# Designing against a mixed greasy and polar surface: a minibinder for salicylate 5-hydroxylase

The target was the small subunit of salicylate 5-hydroxylase from an unclassified *Sphingobium*; the enzyme converts salicylate to gentisate. The sequence used may be one domain of the protein.

Target sequence: MTADPLIQLRIMQFYAAYASCVNDGRYGDWPDFFTETAWYRVVARENYDRDLPLSTLSLKGRPMMKDRIYGIESTIFHAPYYQRHLIGLPMILAASDGRFDVEVNYTVIRTKRDVAAEIYSVGRYIDRIVEVEGVLKFEQKFCVFDNDIIPNSLVYPI

The site posed a mixed chemical problem. Its loops and strands offered greasy side chains, among them the target's Leu52, Leu54, Leu57, Leu154 and Val155. Around these lay serines and exposed backbone that could hydrogen-bond, along with charged groups such as Glu46, Arg50, Asp67 and Arg68. A binder had to cover the greasy patches without leaving the polar groups unsatisfied.

The starting binder was a 63-residue minibinder that met the site with two helices and the loop between them.

Starting binder sequence: SIEERLIMDVTKNVLEHEAQFFSKSALEQKLEEFEEALSEYGLEEKPKAIKYKQELEDLIAAH

Here is the predicted structure of the unmutated complex.
Amino acid sequence: MTADPLIQLRIMQFYAAYASCVNDGRYGDWPDFFTETAWYRVVARENYDRDLPLSTLSLKGRPMMKDRIYGIESTIFHAPYYQRHLIGLPMILAASDGRFDVEVNYTVIRTKRDVAAEIYSVGRYIDRIVEVEGVLKFEQKFCVFDNDIIPNSLVYPI
Amino acid sequence: SIEERLIMDVTKNVLEHEAQFFSKSALEQKLEEFEEALSEYGLEEKPKAIKYKQELEDLIAAH
Repeated sequence: MTADPLIQLRIMQFYAAYASCVNDGRYGDWPDFFTETAWYRVVARENYDRDLPLSTLSLKGRPMMKDRIYGIESTIFHAPYYQRHLIGLPMILAASDGRFDVEVNYTVIRTKRDVAAEIYSVGRYIDRIVEVEGVLKFEQKFCVFDNDIIPNSLVYPI
Repeated sequence: SIEERLIMDVTKNVLEHEAQFFSKSALEQKLEEFEEALSEYGLEEKPKAIKYKQELEDLIAAH
């Protein structure tokens, strides 16, 4: 609530760009939203709240993120689907010289052929965003999901 | 314990639904995470711990 409105707008635009990337299936561009050493996690709320050392998915560094995308795009036995991200208003919890701790609610809706649209993932992003040469990037992005069952595989980035 | 259940449930979910998309190095990272959690909570001798550890090792060896 005390954040500079211009910084707030930049953060909101960053999440809008992120959502556009994954919603449009531009997964080749997805790793570019992260710093070289960034950490991406998808983790159940109960595991996160208890600080358990396990995640559903943990990708440390941009090379691992690229490897994940390559594996997804080269695997012929997964069923394709569309994602639609509904990302709430980001809450900037701390800000210091180009580093921002951010929490924001998300809902990802999944659509497949011959299946009604469904809520795929509901939770919050607990993120650290940094400015690198005038560009915002994730240094950490933790997708902490509330629902205890994700339908099928967690294939595409959320 | 609830921690035991959570540790085993996430690992089971990974083995059933996610491991097919993991590289060898990602599988190795997952095994290390599982072993660390097992050690931290004293779960190494539980039947599910032995089973899931072996399944992860088999996937790594098959890569």

Structures and outcomes alike were computed, not measured: each mutant was judged by comparing interface scores from a structure prediction model. Mutations were tried one after another, each on the best design so far, called the baseline. For each one, it is worth guessing the outcome from the old residue's contacts before reading on.

## Phe34→Arg

Phe34 sat on the binder's second helix, where it made only slight contact with the target's Leu54. The mutation replaced an aromatic ring with a long, positively charged chain.

The likely effect of Phe34→Arg was that predicted binding got neither stronger nor weaker, so the baseline was kept. In the model, Arg34 packed against Leu54, but the whole binder shifted. Val14 traded Thr56 for Pro151, Val10 lost Leu54, and Phe21 gained Arg68. One plausible reason for the level result is that arginine's long chain could still cover a leucine at this lightly used position.

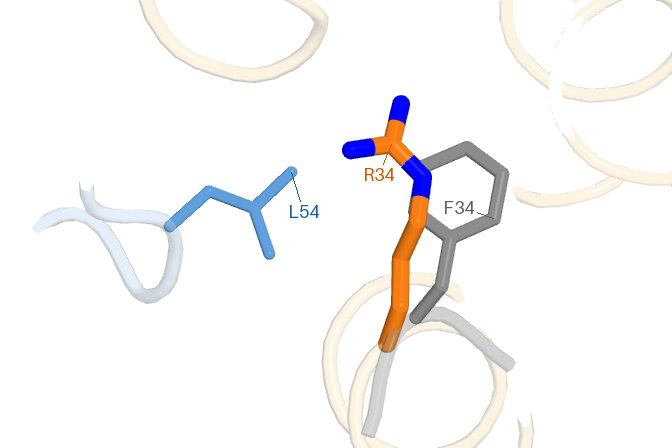
Close-up of Phe34→Arg, with the old binder laid onto the new pose: the old side chain is gray, the new one orange and the target's Leu54 blue. Each close-up shows one of several predicted models, with close polar atoms joined by dashes; some don't hold up in repeat predictions, and the text doesn't count them.

## Glu18→Val

Glu18, on the first helix, packed against the target's Thr56, Ser153 and Leu154, and its side chain hydrogen-bonded to the backbone of Leu154. Valine is smaller, uncharged and unable to make that hydrogen bond.

The Glu18→Val mutant's predicted binding paralleled the baseline, which stayed in place. Val18 kept only the packing on Leu154, and a neighboring backbone hydrogen bond from His17 to Ser153 was also lost. Perhaps the better match between a greasy side chain and Leu154 made up for the missing polar contacts.

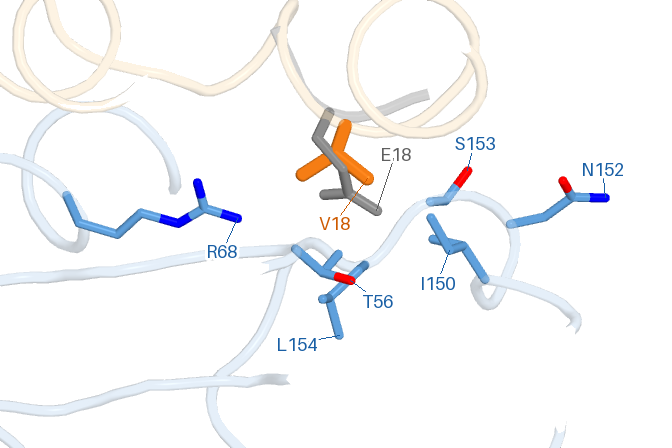
Close-up of Glu18→Val with the target's Thr56, Arg68, Ile150, Asn152, Ser153 and Leu154.

## Glu33→Arg

Glu33 lay on the second helix, close to the target's Pro53, Leu54, Ser55 and Ser58 but in only light contact with them. The mutation reversed its charge and lengthened the side chain.

With Glu33→Arg in place, predicted binding fell by a large margin, and the mutant was set aside. The model could not place its interface with confidence, so no new contacts can be described. The likeliest explanation is that a positive charge did not suit this spot.

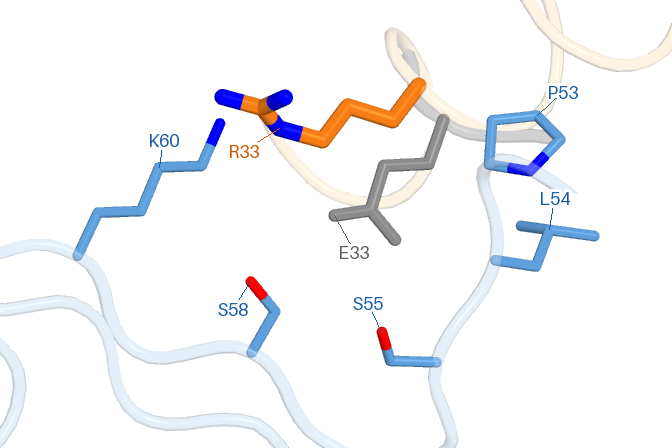
Close-up of Glu33→Arg, with the mutant laid onto the earlier design's pose, and the target's Pro53, Leu54, Ser55, Ser58 and Lys60.

## Glu33→Asp

The same Glu33, with the same light contacts to Pro53, Leu54, Ser55 and Ser58, was next changed to aspartate. This kept the negative charge but shortened the side chain.

Glu33→Asp was worth a look because it separated charge from length, and it was predicted to impair binding to the target. The drop was plain, though not as severe as with arginine, and the baseline stood. Again the model gave no dependable interface. Keeping the charge was evidently not enough in the prediction; the shorter reach of aspartate may be why.

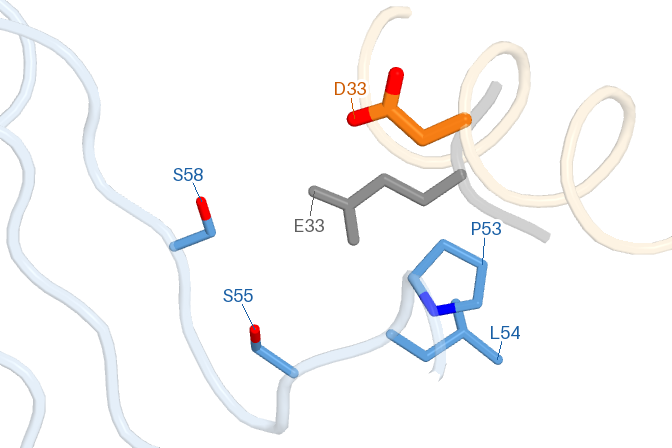
Close-up of Glu33→Asp, with the mutant laid onto the earlier design's pose, and the target's Pro53, Leu54, Ser55 and Ser58.

## Phe22→Tyr

Phe22, in the loop between the helices, packed against the target's Leu57. Tyrosine keeps the aromatic ring and adds a hydroxyl group.

Seemingly, the Phe22→Tyr mutant's predicted affinity for the target was the same as the baseline's, so nothing was carried forward. Tyr22 still packed on Leu57 and gained a hydrogen bond to the backbone of Thr56. Nearby, Glu18 gained a hydrogen bond to the backbone of Ser153, while His17 lost its backbone bond to that residue. The preserved ring probably preserved the binding, with the extra hydrogen bond adding little.

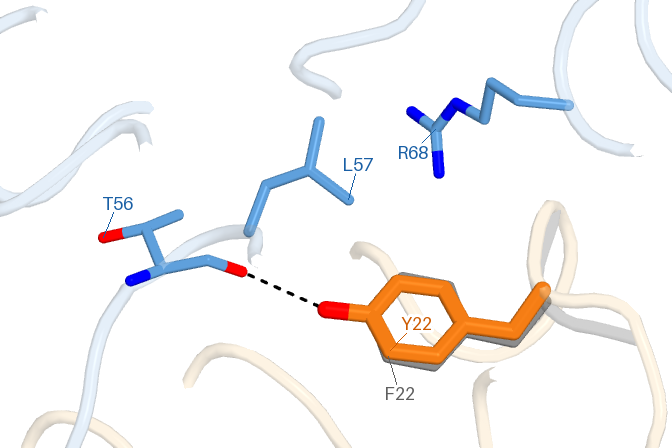
Close-up of Phe22→Tyr with the target's Thr56, Leu57 and Arg68.

## Phe21→Ile

Phe21, near the end of the first helix, packed against the target's His78, Ser153 and Val155. Isoleucine is also greasy, but it is smaller and has no ring.

The likely effect of Phe21→Ile was that predicted binding got weaker, and the baseline was retained. The mutant's contacts could not be read, because its predicted interface was unreliable. The loss of aromatic surface is a reasonable suspect, since hydrophobic character was kept.

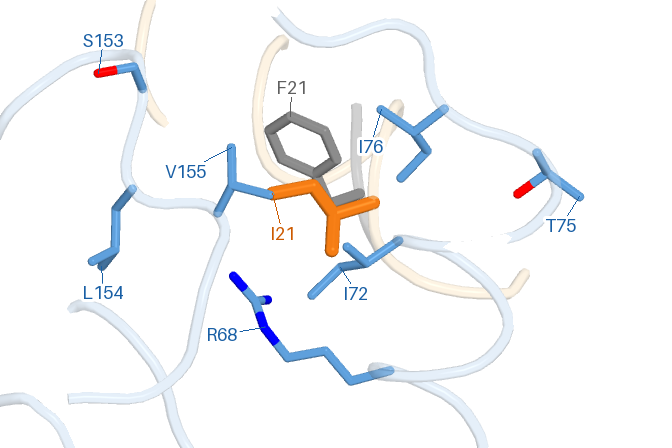
Close-up of Phe21→Ile with the target's Arg68, Ile72, Thr75, Ile76, Ser153, Leu154 and Val155.

## Ile7→Thr

Ile7, on the first helix, packed against two of the target's greasy loop residues, Leu52 and Leu54. Threonine is smaller and carries a polar hydroxyl.

The Ile7→Thr mutant's predicted binding underperformed the baseline, which was left unchanged. Here too the interface was not modelled with confidence. The drop fits a simple idea: a side chain facing two leucines probably lost useful greasy surface.

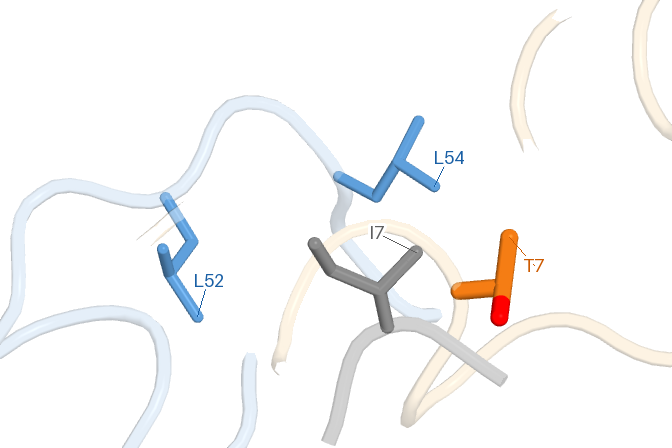
Close-up of Ile7→Thr with the target's Leu52 and Leu54.

## Phe34→His

The next mutation returned to Phe34, whose baseline contact with the target's Leu54 was slight. Histidine is still a ring, but a smaller and more polar one.

With Phe34→His in place, predicted binding fell, and the mutant was not adopted. No trustworthy set of contacts emerged. Arginine had been tolerated here, so polarity alone cannot be the explanation; histidine may have been both too polar and too short to cover Leu54 well.

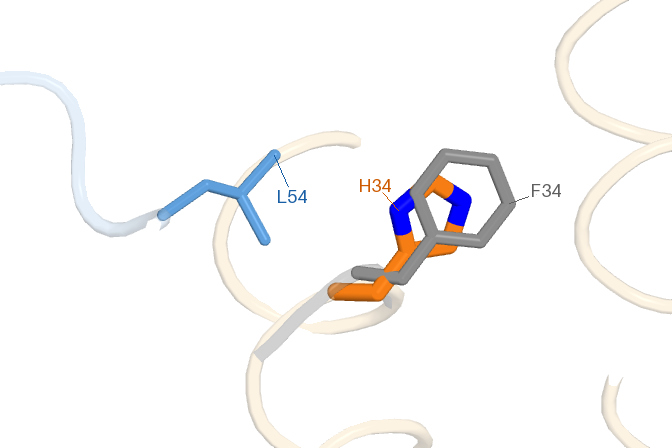
Close-up of Phe34→His, with the mutant laid onto the earlier design's pose, and the target's Leu54.

## Glu18→Tyr

Glu18 still packed against the target's Thr56, Ser153 and Leu154 and hydrogen-bonded to the backbone of Leu154. Where valine had removed size and polarity, tyrosine brought a large ring with a hydroxyl at its end.

Glu18→Tyr was worth a look because it was predicted to improve binding to the target, and it became the new baseline. Tyr18 kept all three packing partners and moved its hydrogen bond to the backbone of Ile150. Phe22 now packed on Arg68 and Ser25 on Met64, although Val10 lost Leu54 and His17 lost its backbone bond to Ser153. The gain probably came from combining a broad greasy surface with a polar group.

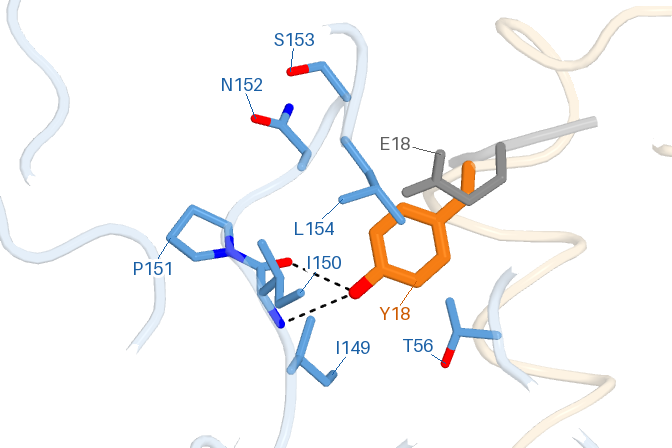
Close-up of Glu18→Tyr with the target's Thr56, Ile149, Ile150, Pro151, Asn152, Ser153 and Leu154.

## Ala26→Phe

Ala26, on the second helix, lay near the target's Leu57, Leu59 and Met64 with little real contact. Phenylalanine offered much more surface to greasy neighbors.

Seemingly, the Ala26→Phe mutant's predicted affinity for the target was lower than the baseline's, so Ala26 remained. Yet Phe26 did pack on Leu59, Met64 and Arg68, and Phe21 gained a backbone hydrogen bond to Arg68. Meanwhile Ser25 lost Met64 and Gln29 lost Lys60. The large ring may have displaced these neighbors at a cost greater than its own gain.

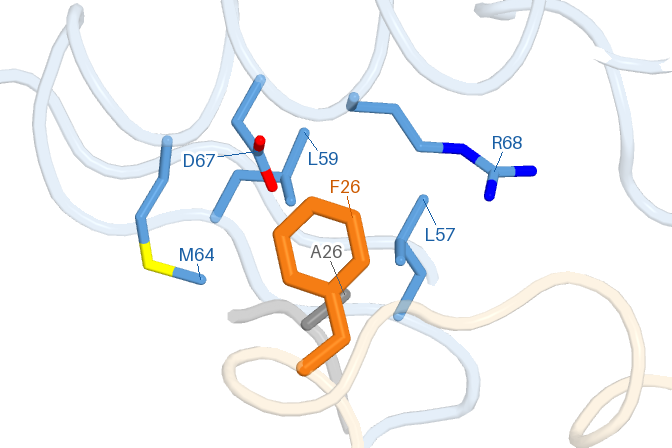
Close-up of Ala26→Phe with the target's Leu57, Leu59, Met64, Asp67 and Arg68.

## Glu33→Arg, with Tyr18 present

The charge reversal was repeated on the new baseline. Glu33 was now better engaged, with side-chain hydrogen bonds to the backbone of Ser55 and to Ser58 of the target.

The likely effect of Glu33→Arg was that predicted binding got much weaker, just as before, and Glu33 was kept. Once more the model offered no reliable interface. The repeated result strengthens the inference that positive charge was unwelcome here.

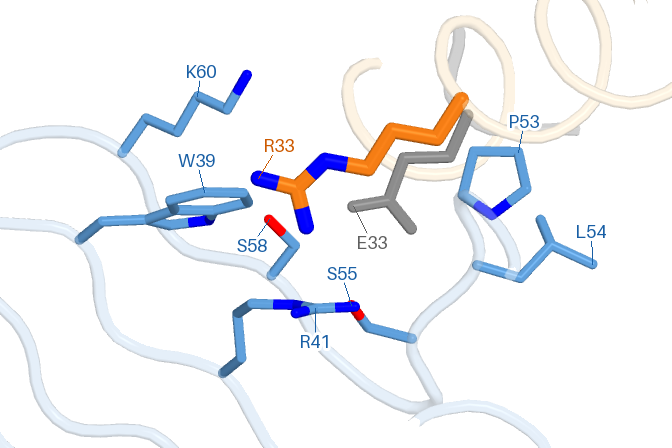
Close-up of Glu33→Arg, with the mutant laid onto the earlier design's pose, and the target's Trp39, Arg41, Pro53, Leu54, Ser55, Ser58 and Lys60.

## Tyr18→Thr

Tyr18 packed against the target's Thr56, Ser153 and Leu154 and hydrogen-bonded to the backbone of Ile150. Threonine retained a hydroxyl but lost the ring and most of the size.

The Tyr18→Thr mutant's predicted binding underperformed the baseline, so Tyr18 was kept. Thr18 packed only on Leu154. Farther away, Ser25 lost Met64, Gln29 lost Ser58, and Glu33 lost its bond to the backbone of Ser55. A hydroxyl on a small side chain apparently could not replace tyrosine's reach and surface.

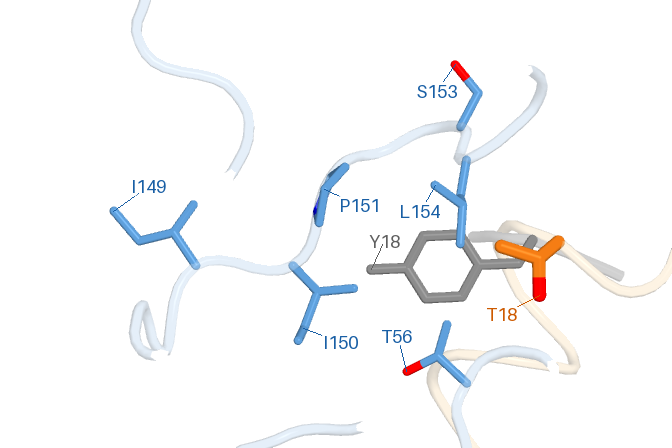
Close-up of Tyr18→Thr with the target's Thr56, Ile149, Ile150, Pro151, Ser153 and Leu154.

## Lys30→Phe

Lys30, on the second helix, made one hydrogen bond to the backbone of the target's Ser55. Phenylalanine gave up both that bond and the positive charge in exchange for a greasy ring.

With Lys30→Phe in place, predicted binding rose by a large margin, and the mutant became the new baseline. Phe30 packed on Leu54, Ser55 and Thr56. Val10 and Phe34 now packed on Leu54 as well, and Glu33 gained a hydrogen bond to Ser55, while Ile7 and Ala37 lost Leu54. Greasy contact around Leu54 was probably worth more than the single hydrogen bond.

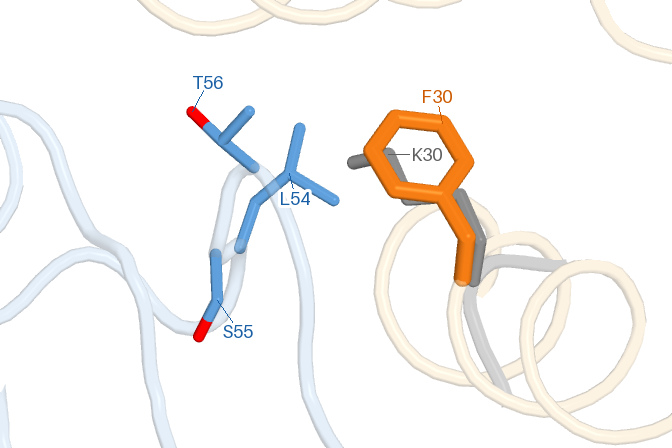
Close-up of Lys30→Phe with the target's Leu54, Ser55 and Thr56.

## Gln20→Lys

Gln20, on the first helix, had no steady contact with the target. The mutation added a positive charge.

Gln20→Lys was worth a look as a test of a residue outside the interface, and it was not predicted to move binding to the target. The baseline was unchanged, and Lys20 found no steady partner either. The absence of contact is the simplest explanation.

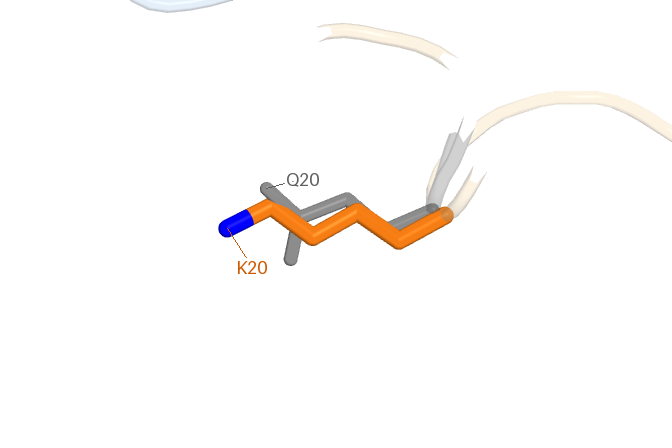
Close-up of Gln20→Lys, with no target residue close enough to be drawn.

## Phe22→Leu

Phe22, in the loop, now packed on both Leu57 and Arg68 of the target. Leucine kept the hydrophobic character but removed the ring.

Seemingly, the Phe22→Leu mutant's predicted affinity for the target was far lower than the baseline's, and Phe22 was retained. Leu22 hardly met Leu57 or Arg68. Phe21 gained His78, but Ser23 lost Asp67. Since tyrosine had been tolerated here, the aromatic ring was probably what mattered.

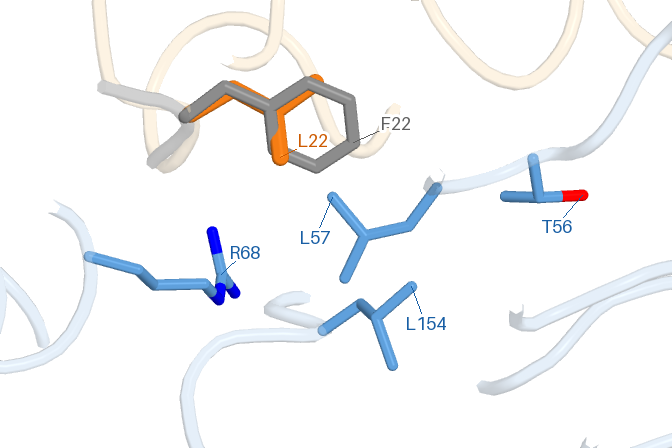
Close-up of Phe22→Leu with the target's Thr56, Leu57, Arg68 and Leu154.

## Leu6→His

Leu6, on the first helix, packed against the target's Glu46 and Leu52. Histidine offered a polar partner for Glu46 at the expense of greasy surface.

The likely effect of Leu6→His was that predicted binding got weaker, leaving the baseline in place. His6 nevertheless gained a hydrogen bond to Glu46 and still packed on Glu46 and Leu52. The contacts alone therefore do not explain the drop; a poorer hydrophobic match to Leu52 is one possibility.

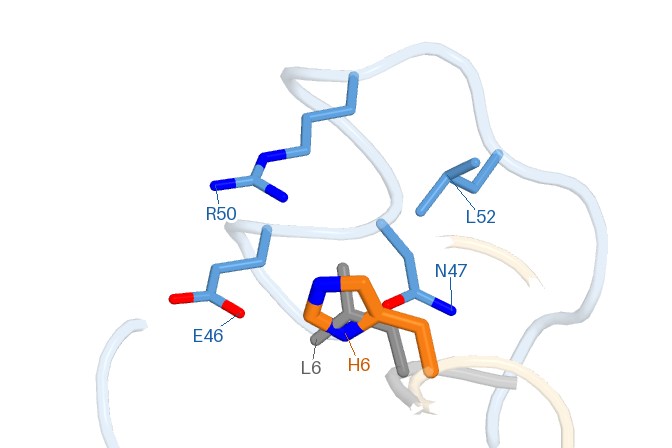
Close-up of Leu6→His with the target's Glu46, Asn47, Arg50 and Leu52.

## Val10→Thr

Val10, on the first helix, packed on the target's Leu54. Threonine is close to valine in size but carries a hydroxyl.

The Val10→Thr mutant's predicted binding outperformed the baseline, and the mutation was carried forward. Thr10 held on to Leu54 and added a hydrogen bond to Asn47. That new bond, gained with little change in size, is the probable source of the improvement.

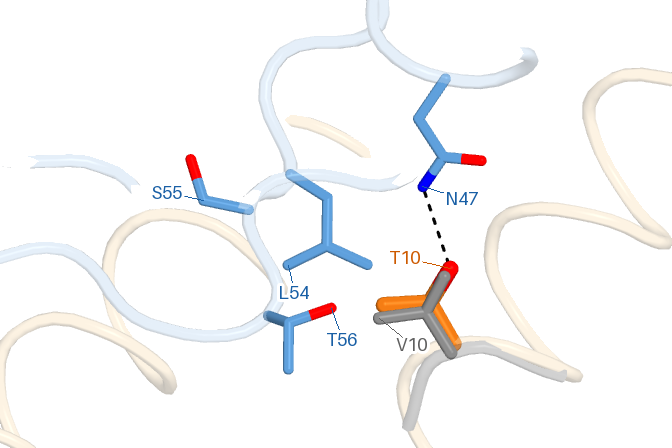
Close-up of Val10→Thr with the target's Asn47, Leu54, Ser55 and Thr56.

## The final design

The Val10→Thr mutant was the best design overall. It combined Glu18→Tyr, Lys30→Phe and Val10→Thr, and was predicted to bind far better than the starting binder. Whether it binds in reality is unknown.

Final binder sequence: SIEERLIMDTTKNVLEHYAQFFSKSALEQFLEEFEEALSEYGLEEKPKAIKYKQELEDLIAAH

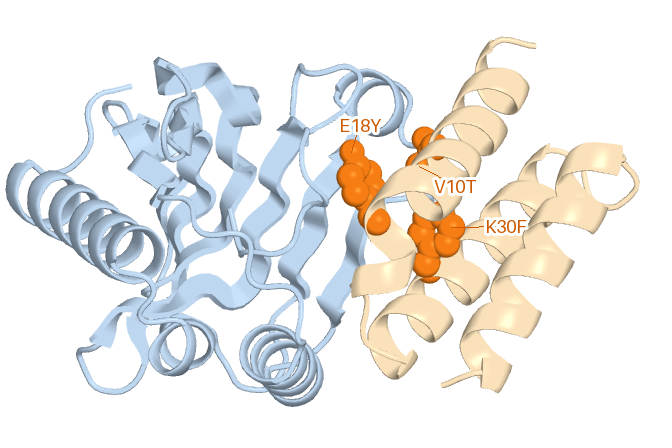
The whole final complex, with the target pale blue, the binder pale orange, and the side chains that differ from the start shown as orange spheres.

## What this target wants from a binder

The predictions favored greasy side chains around the target's Leu52 and Leu54. Phe30 gave the largest gain there, and Ile7 and Leu6 were better left hydrophobic. Position 10 favored a small side chain with a hydroxyl, able to touch Leu54 and reach Asn47.

Large aromatics were favored at three other positions. Tyr18 served Thr56, Ser153, Leu154 and the backbone of Ile150 better than glutamate or threonine, while valine merely matched glutamate. Position 22 needed a ring against Leu57 and Arg68, with or without a hydroxyl. Phe21 outdid isoleucine beside Ser153 and Val155, though only one replacement was tried.

Position 33 favored glutamate, with both its negative charge and its length, facing Ser55 and Ser58. Arginine there was the clearest thing to avoid, and aspartate also fell short. Position 34 tolerated arginine but not histidine, and position 26 was better kept small.

The broader lesson is that more contacts did not guarantee a better prediction, as Ala26→Phe and Leu6→His showed. The favored mutations either added broad greasy surface where the target was greasy, or added a polar contact without giving up the packing already there.